# Editing a minibinder against a Prevotellaceae START-like protein

The target was a START-like domain-containing protein from Prevotellaceae, possibly a single domain of it.

Target sequence: MEKNKVNIEHELRSKSAGFIWSMLSTPEGLAKWLSDEVRLNGDLFTFTWGNVWSDHEIRTSAVIDKKKFDYIRFRWCGEEYKDTYWELKMNKSDVTGDFVLMITDFAPEGEKDTVVDIWQANLSALRRATGL

Its site combined nonpolar side chains, including W49, I118 and A121, with acidic ones, including D36, D55, E57, D105, E111 and D117. The binder was a helical protein of 86 residues.

Starting sequence: PITAEEFLREAERSPNPRARRFAAALREGLGSTPSEYFRLLRREASLDPGDEEVRPVAIRAIYLVFLGEFGFPESLVPRIRRAVFA

The two are predicted to dock like this:
Amino acid sequence: MEKNKVNIEHELRSKSAGFIWSMLSTPEGLAKWLSDEVRLNGDLFTFTWGNVWSDHEIRTSAVIDKKKFDYIRFRWCGEEYKDTYWELKMNKSDVTGDFVLMITDFAPEGEKDTVVDIWQANLSALRRATGL
Amino acid sequence: PITAEEFLREAERSPNPRARRFAAALREGLGSTPSEYFRLLRREASLDPGDEEVRPVAIRAIYLVFLGEFGFPESLVPRIRRAVFA
Repeated sequence: MEKNKVNIEHELRSKSAGFIWSMLSTPEGLAKWLSDEVRLNGDLFTFTWGNVWSDHEIRTSAVIDKKKFDYIRFRWCGEEYKDTYWELKMNKSDVTGDFVLMITDFAPEGEKDTVVDIWQANLSALRRATGL
Repeated sequence: PITAEEFLREAERSPNPRARRFAAALREGLGSTPSEYFRLLRREASLDPGDEEVRPVAIRAIYLVFLGEFGFPESLVPRIRRAVFA
């Protein structure tokens, strides 16, 4: 039973698999919506939040699996929850023909609704920055 | 050590009317669930984007409430802070 699992779906406004994939899987793409700065060394993504807000708010996430044009799965380094991950997955909708971004994350019960709200705020930024 | 309520009551005395209204809204929302308070913060912050006094009040309230009162992990609070202003 996956009681801590969080799932979010977001309909994307593009038919370009390449453009969508770049927004999910590259430092330049992720920096448009997910954090202020993103660096990639090997399979290790380093996310920086808030030069203006906090200069030392940095988190690192390792890519633990990916399949081009399908999904990229990460695990936060240093997390006490070794069996957790977060994932960005793109699926083509049979109903609309458009892609759907499916996000999987994990959070304890008291944090789940806030984590959903964080993702929805980030997705608003994705729409504003890229049209997706 | 100052509580979120004490901080916000002091912020309600700001000479800046936008900061006063913002602080009052945040104080009136104390006691909400974390999700309700996040949404309140995001909504109220959007009314005065870029106000130089509203932003510091919001940031201090985020830490006092989410870290201090809700006990959220330090690693999540910066993500909250970013998302409030996104």

All structures and binding outcomes here came from computation, not measurement. Each design was made from the best one so far, called the template, and compared with it.

## F to A at position 85

Binder F85, in helix 5, had no lasting contact with the target. Even so, the alanine design scored far below the template and could not be placed reliably. The contacts did not explain the loss, though the ring may have supported the binder's own fold.

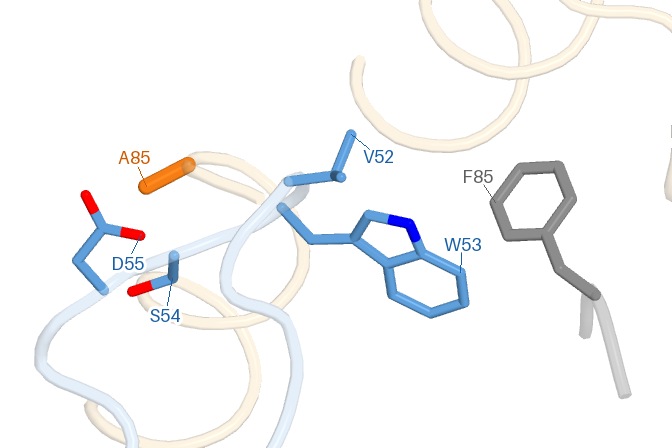
F to A at position 85, overlaid on the template's pose near target W53 and D55, with the old side chain gray, the new one orange and target residues blue. Here and below, any dashes link polar atoms that lie close in one sampled model; the discussion ignores those that don't recur across predictions.

## R to T at position 42

In helix 3, binder R42 rested against target A121, near the like charge of target R128. Threonine was predicted to be very harmful, leaving the binding mode uncertain. Its short, branched side chain may have lacked the reach or suited the helix poorly.

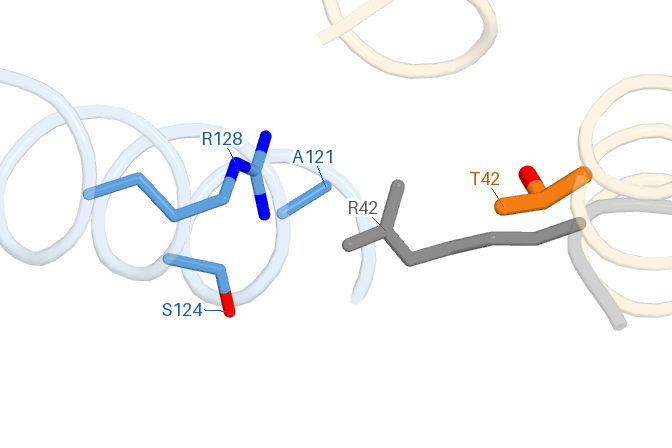
R to T at position 42, with target A121, S124 and R128.

## S to E at position 35

Binder S35, also in helix 3, touched target D113 and hydrogen-bonded to target D117. With glutamate, the design scored far below the template. No dependable complex emerged, plausibly because the two aspartates repelled the added negative charge.

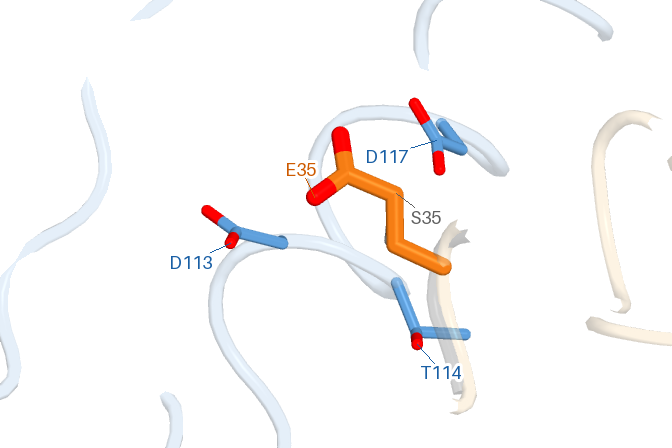
S to E at position 35, overlaid on the template's pose beside target D113, T114 and D117.

## S to A at position 46 and Y to R at position 63

Binder S46, in helix 3, made no persistent target contact, while Y63, in helix 4, hydrogen-bonded to target E57. Together the edits were predicted to be helpful, and both entered the template.

A46 remained out of contact, whereas R63 formed a salt bridge with target E57 despite lying near target R59. Elsewhere, binder P34 gained contact with target E111. Charge pairing was a plausible contributor, but this design could not separate the two edits.

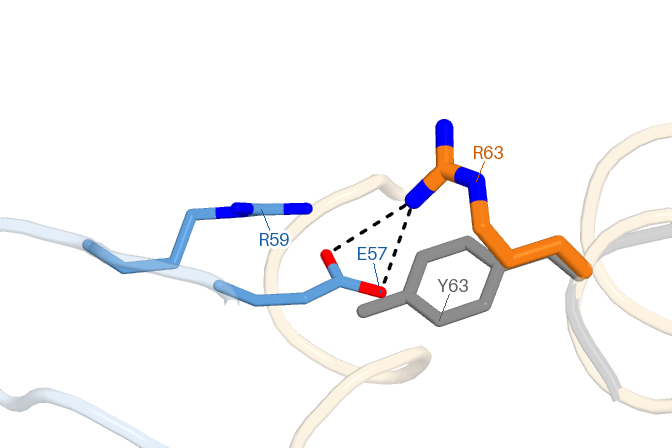
Y to R at position 63, with the earlier binder overlaid on the new pose beside target E57 and R59.

## I to Y at position 80

Binder I80, in helix 5, lay against target I118. The tyrosine design scored below the template. Y80 touched target T114 as well as I118, but binder S35 lost a backbone hydrogen bond to T114, and binder P34 left target E111. The larger ring may have displaced helix 3.

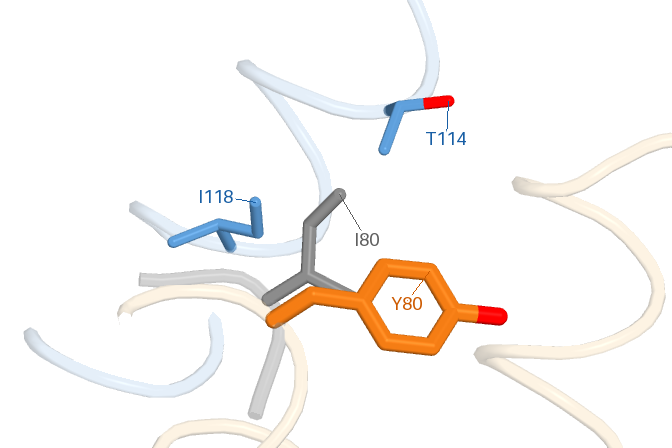
I to Y at position 80, with target T114 and I118.

## P to G at position 78

From helix 5, binder P78 touched target W49, E57 and R59. Glycine scored above the template and was kept. Its backbone hydrogen-bonded to target W49, while binder I59 gained contact with target D55 and binder L76 with target I118. Removing the proline ring probably let the main chain settle closer to the target.

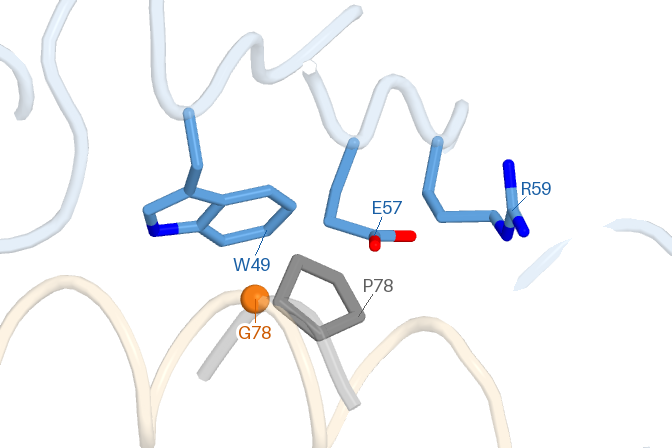
P to G at position 78, with target W49, E57 and R59.

## F to D at position 38

Binder F38, in helix 3, covered target D117, I118 and A121. Aspartate was predicted to be very harmful, and the binder had no trustworthy placement. The edit likely removed nonpolar packing while setting one acid against another.

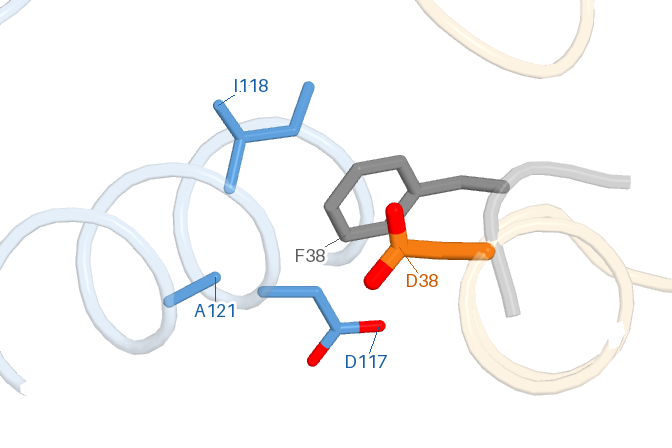
F to D at position 38, overlaid on the template's pose beside target D117, I118 and A121.

## P to Y at position 34

Binder P34, in helix 3, sat against target E111. The tyrosine design scored far below the template, with no well-defined complex. The bulky ring may not have fitted, or proline may have been needed to shape the start of the helix.

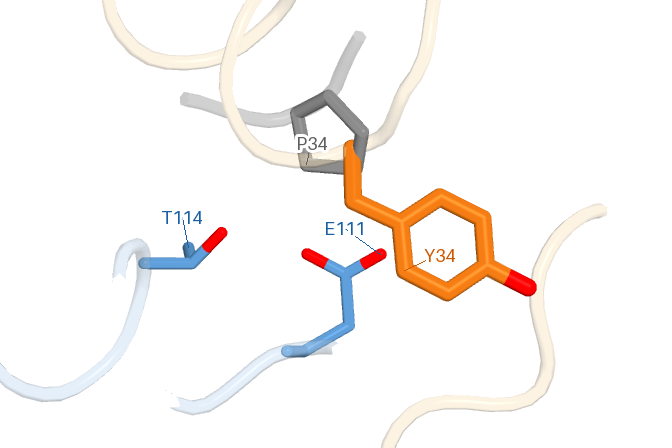
P to Y at position 34, with target E111 and T114.

## R to Q at position 81

In helix 5, binder R81 leaned on target W49 and hydrogen-bonded to the backbone of target D55. Glutamine was predicted to be harmful. It retained the W49 contact without that bond, and binder R79 lost a backbone hydrogen bond to target N122. A shift in the helix's seating may have mattered, but the contacts left the cause open.

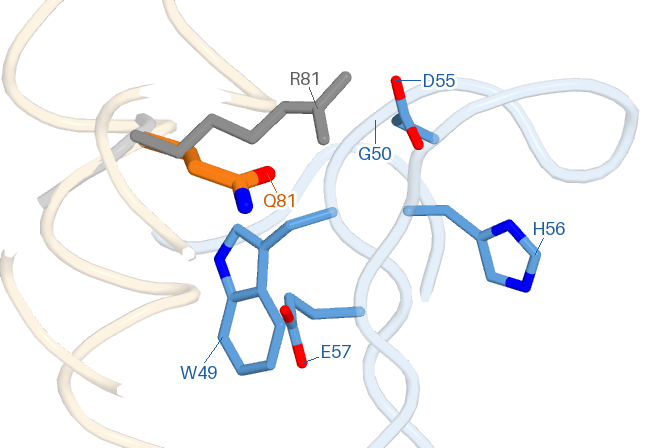
R to Q at position 81, with target W49, D55 and E57.

## R to Q at position 79

Binder R79, in helix 5, reached among target L34, W49, I118 and W119, formed a salt bridge with target D105 and hydrogen-bonded to target N122. This edit put the design far below the template in score. Q79 touched only W49. The pocket apparently suited a long side chain with a positive tip, and glutamine was shorter and neutral.

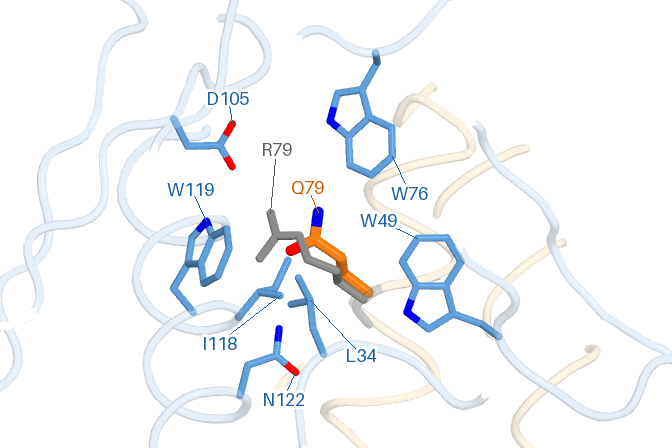
R to Q at position 79, with target W49, D105, W119 and N122.

## R to L at position 82

One turn along, binder R82 hydrogen-bonded to the backbone of target K32 and W33, touched target W33, L34 and S35, and paired with target D36. Leucine was predicted to be very harmful. It contacted target L34, S35 and W49, but packing alone seemingly could not replace the polar bonds.

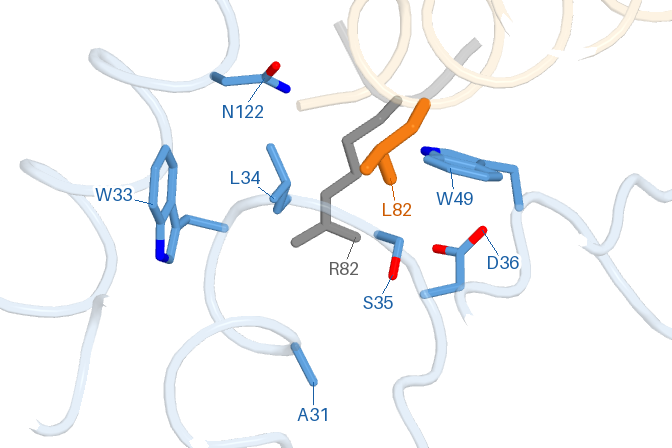
R to L at position 82, with target W33, L34, S35, D36 and W49.

## R to A at position 81

The template still held R81 against target W49 and the backbone of target D55. Alanine scored far below it, and the complex became uncertain. A lone methyl group may have been a poor match for these partly polar surroundings.

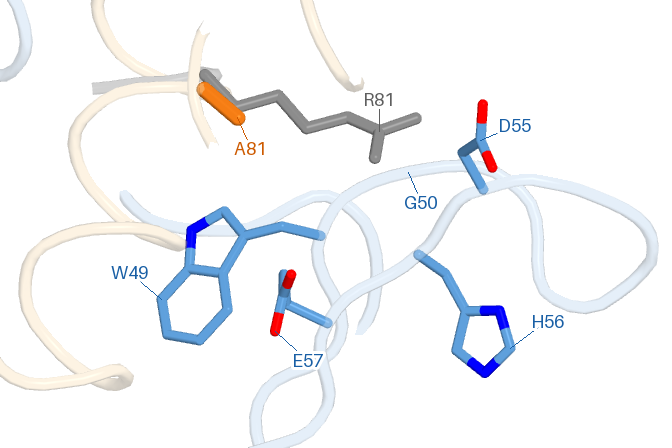
R to A at position 81, with target W49, D55 and E57.

## R to A at position 63

Binder R63 formed a salt bridge with target E57. Trimming it to alanine was predicted to be harmful. A63 had no stable target contact, and binder V77 also lost touch with E57, suggesting that the charge pair had helped anchor this region.

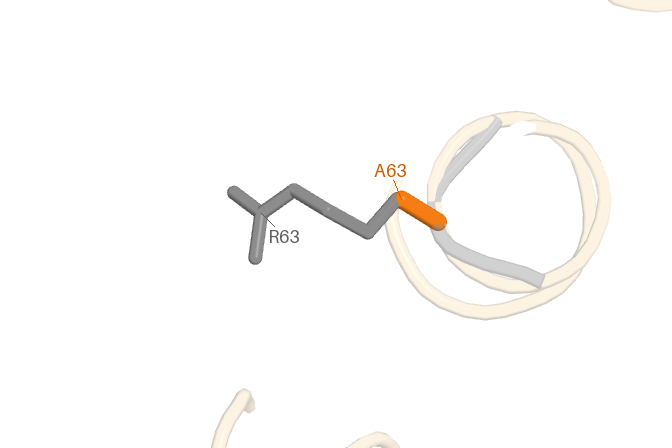
R to A at position 63, with the earlier binder overlaid on the new pose and no target residue near enough to draw.

## F to I at position 38

Binder F38 still spanned target D117, I118 and A121. The isoleucine design scored below the template. I38 reached only I118, which in turn lost contact with binder L76 and R79. Since aspartate had fared worse still, both nonpolar character and the ring's breadth probably counted.

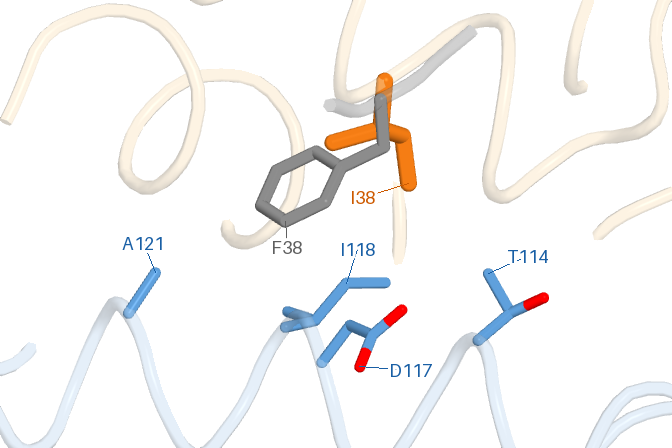
F to I at position 38, with target D117, I118 and A121.

## R to S at position 81

Serine replaced binder R81, which had contacted target W49 and the backbone of target D55. The design scored far above the template and took its place.

S81 only grazed W49, but helix 4 gained contacts: binder R55 formed a salt bridge with target D36, binder I59 met target H56, and binder R60 met target D55. Binder S35 gave up its hydrogen bond to target D117. A small polar residue may have allowed helix 4 to approach. Size alone could not account for this, given the alanine result, and the contacts did not explain that difference.

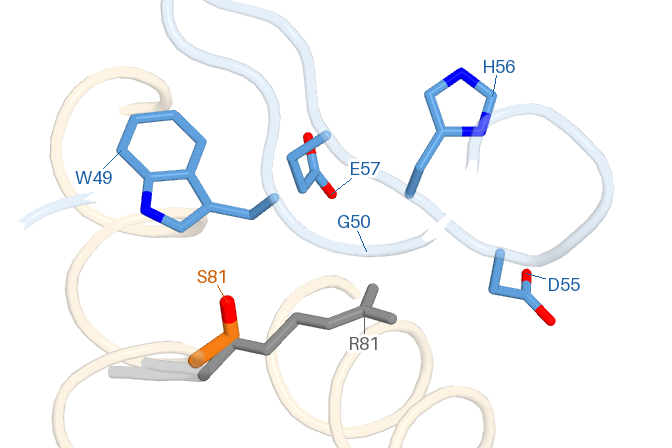
R to S at position 81, with target W49, D55 and H56.

## V to I at position 77

Binder V77, in helix 5, rested on target E57. Isoleucine was predicted to be helpful and was retained. It touched the same residue, while binder R82 lost its hydrogen bond to the backbone of target K32. The extra carbon may have improved the fit, though no new contact accounted for the gain.

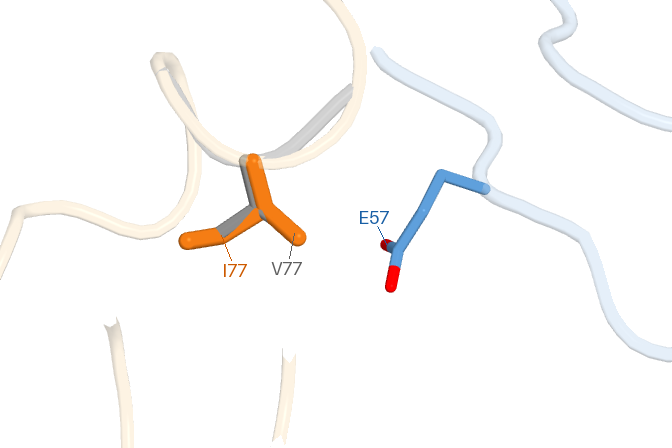
V to I at position 77, with target E57.

## The resulting design

The best design carried S to A at position 46, Y to R at position 63, V to I at position 77, P to G at position 78 and R to S at position 81. It scored far above the start, and its interface was predicted with confidence.

Final sequence: PITAEEFLREAERSPNPRARRFAAALREGLGSTPSEYFRLLRREAALDPGDEEVRPVAIRAIRLVFLGEFGFPESLIGRISRAVFA

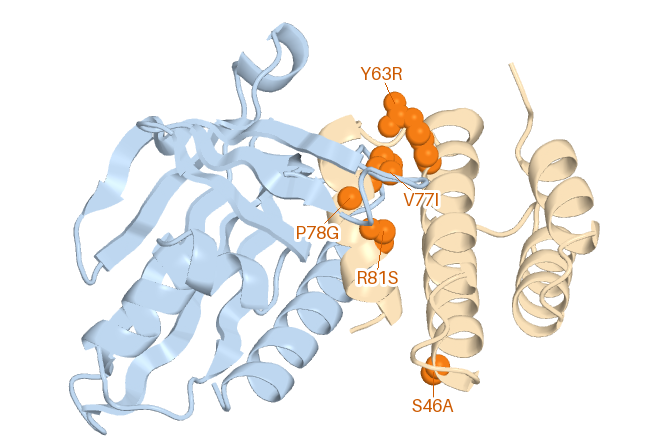
The whole final complex, with the target pale blue, the binder pale orange and side chains that differ from the start as orange spheres.

## What the predictions favored

Helix 5 carried much of the modelled interface. The predictions favored long, positive side chains at binder position 79, reaching target D105, and position 82, beside target W33 and L34. Around these arginines they preferred glycine at 78 and serine at 81, both next to target W49, with isoleucine at 77 and 80. On the other helices, they favored arginine at 63 opposite target E57, a broad aromatic ring at 38 over target I118, and keeping binder P34, S35 and R42.

They disfavored acidic residues facing target D117, tyrosine at binder positions 34 and 80, and shorter neutral replacements for the arginines at 42, 63, 79 and 82. Glutamine and alanine at 81 also fared poorly, as did alanine at 85, where the original ring appeared to matter even without a lasting target contact.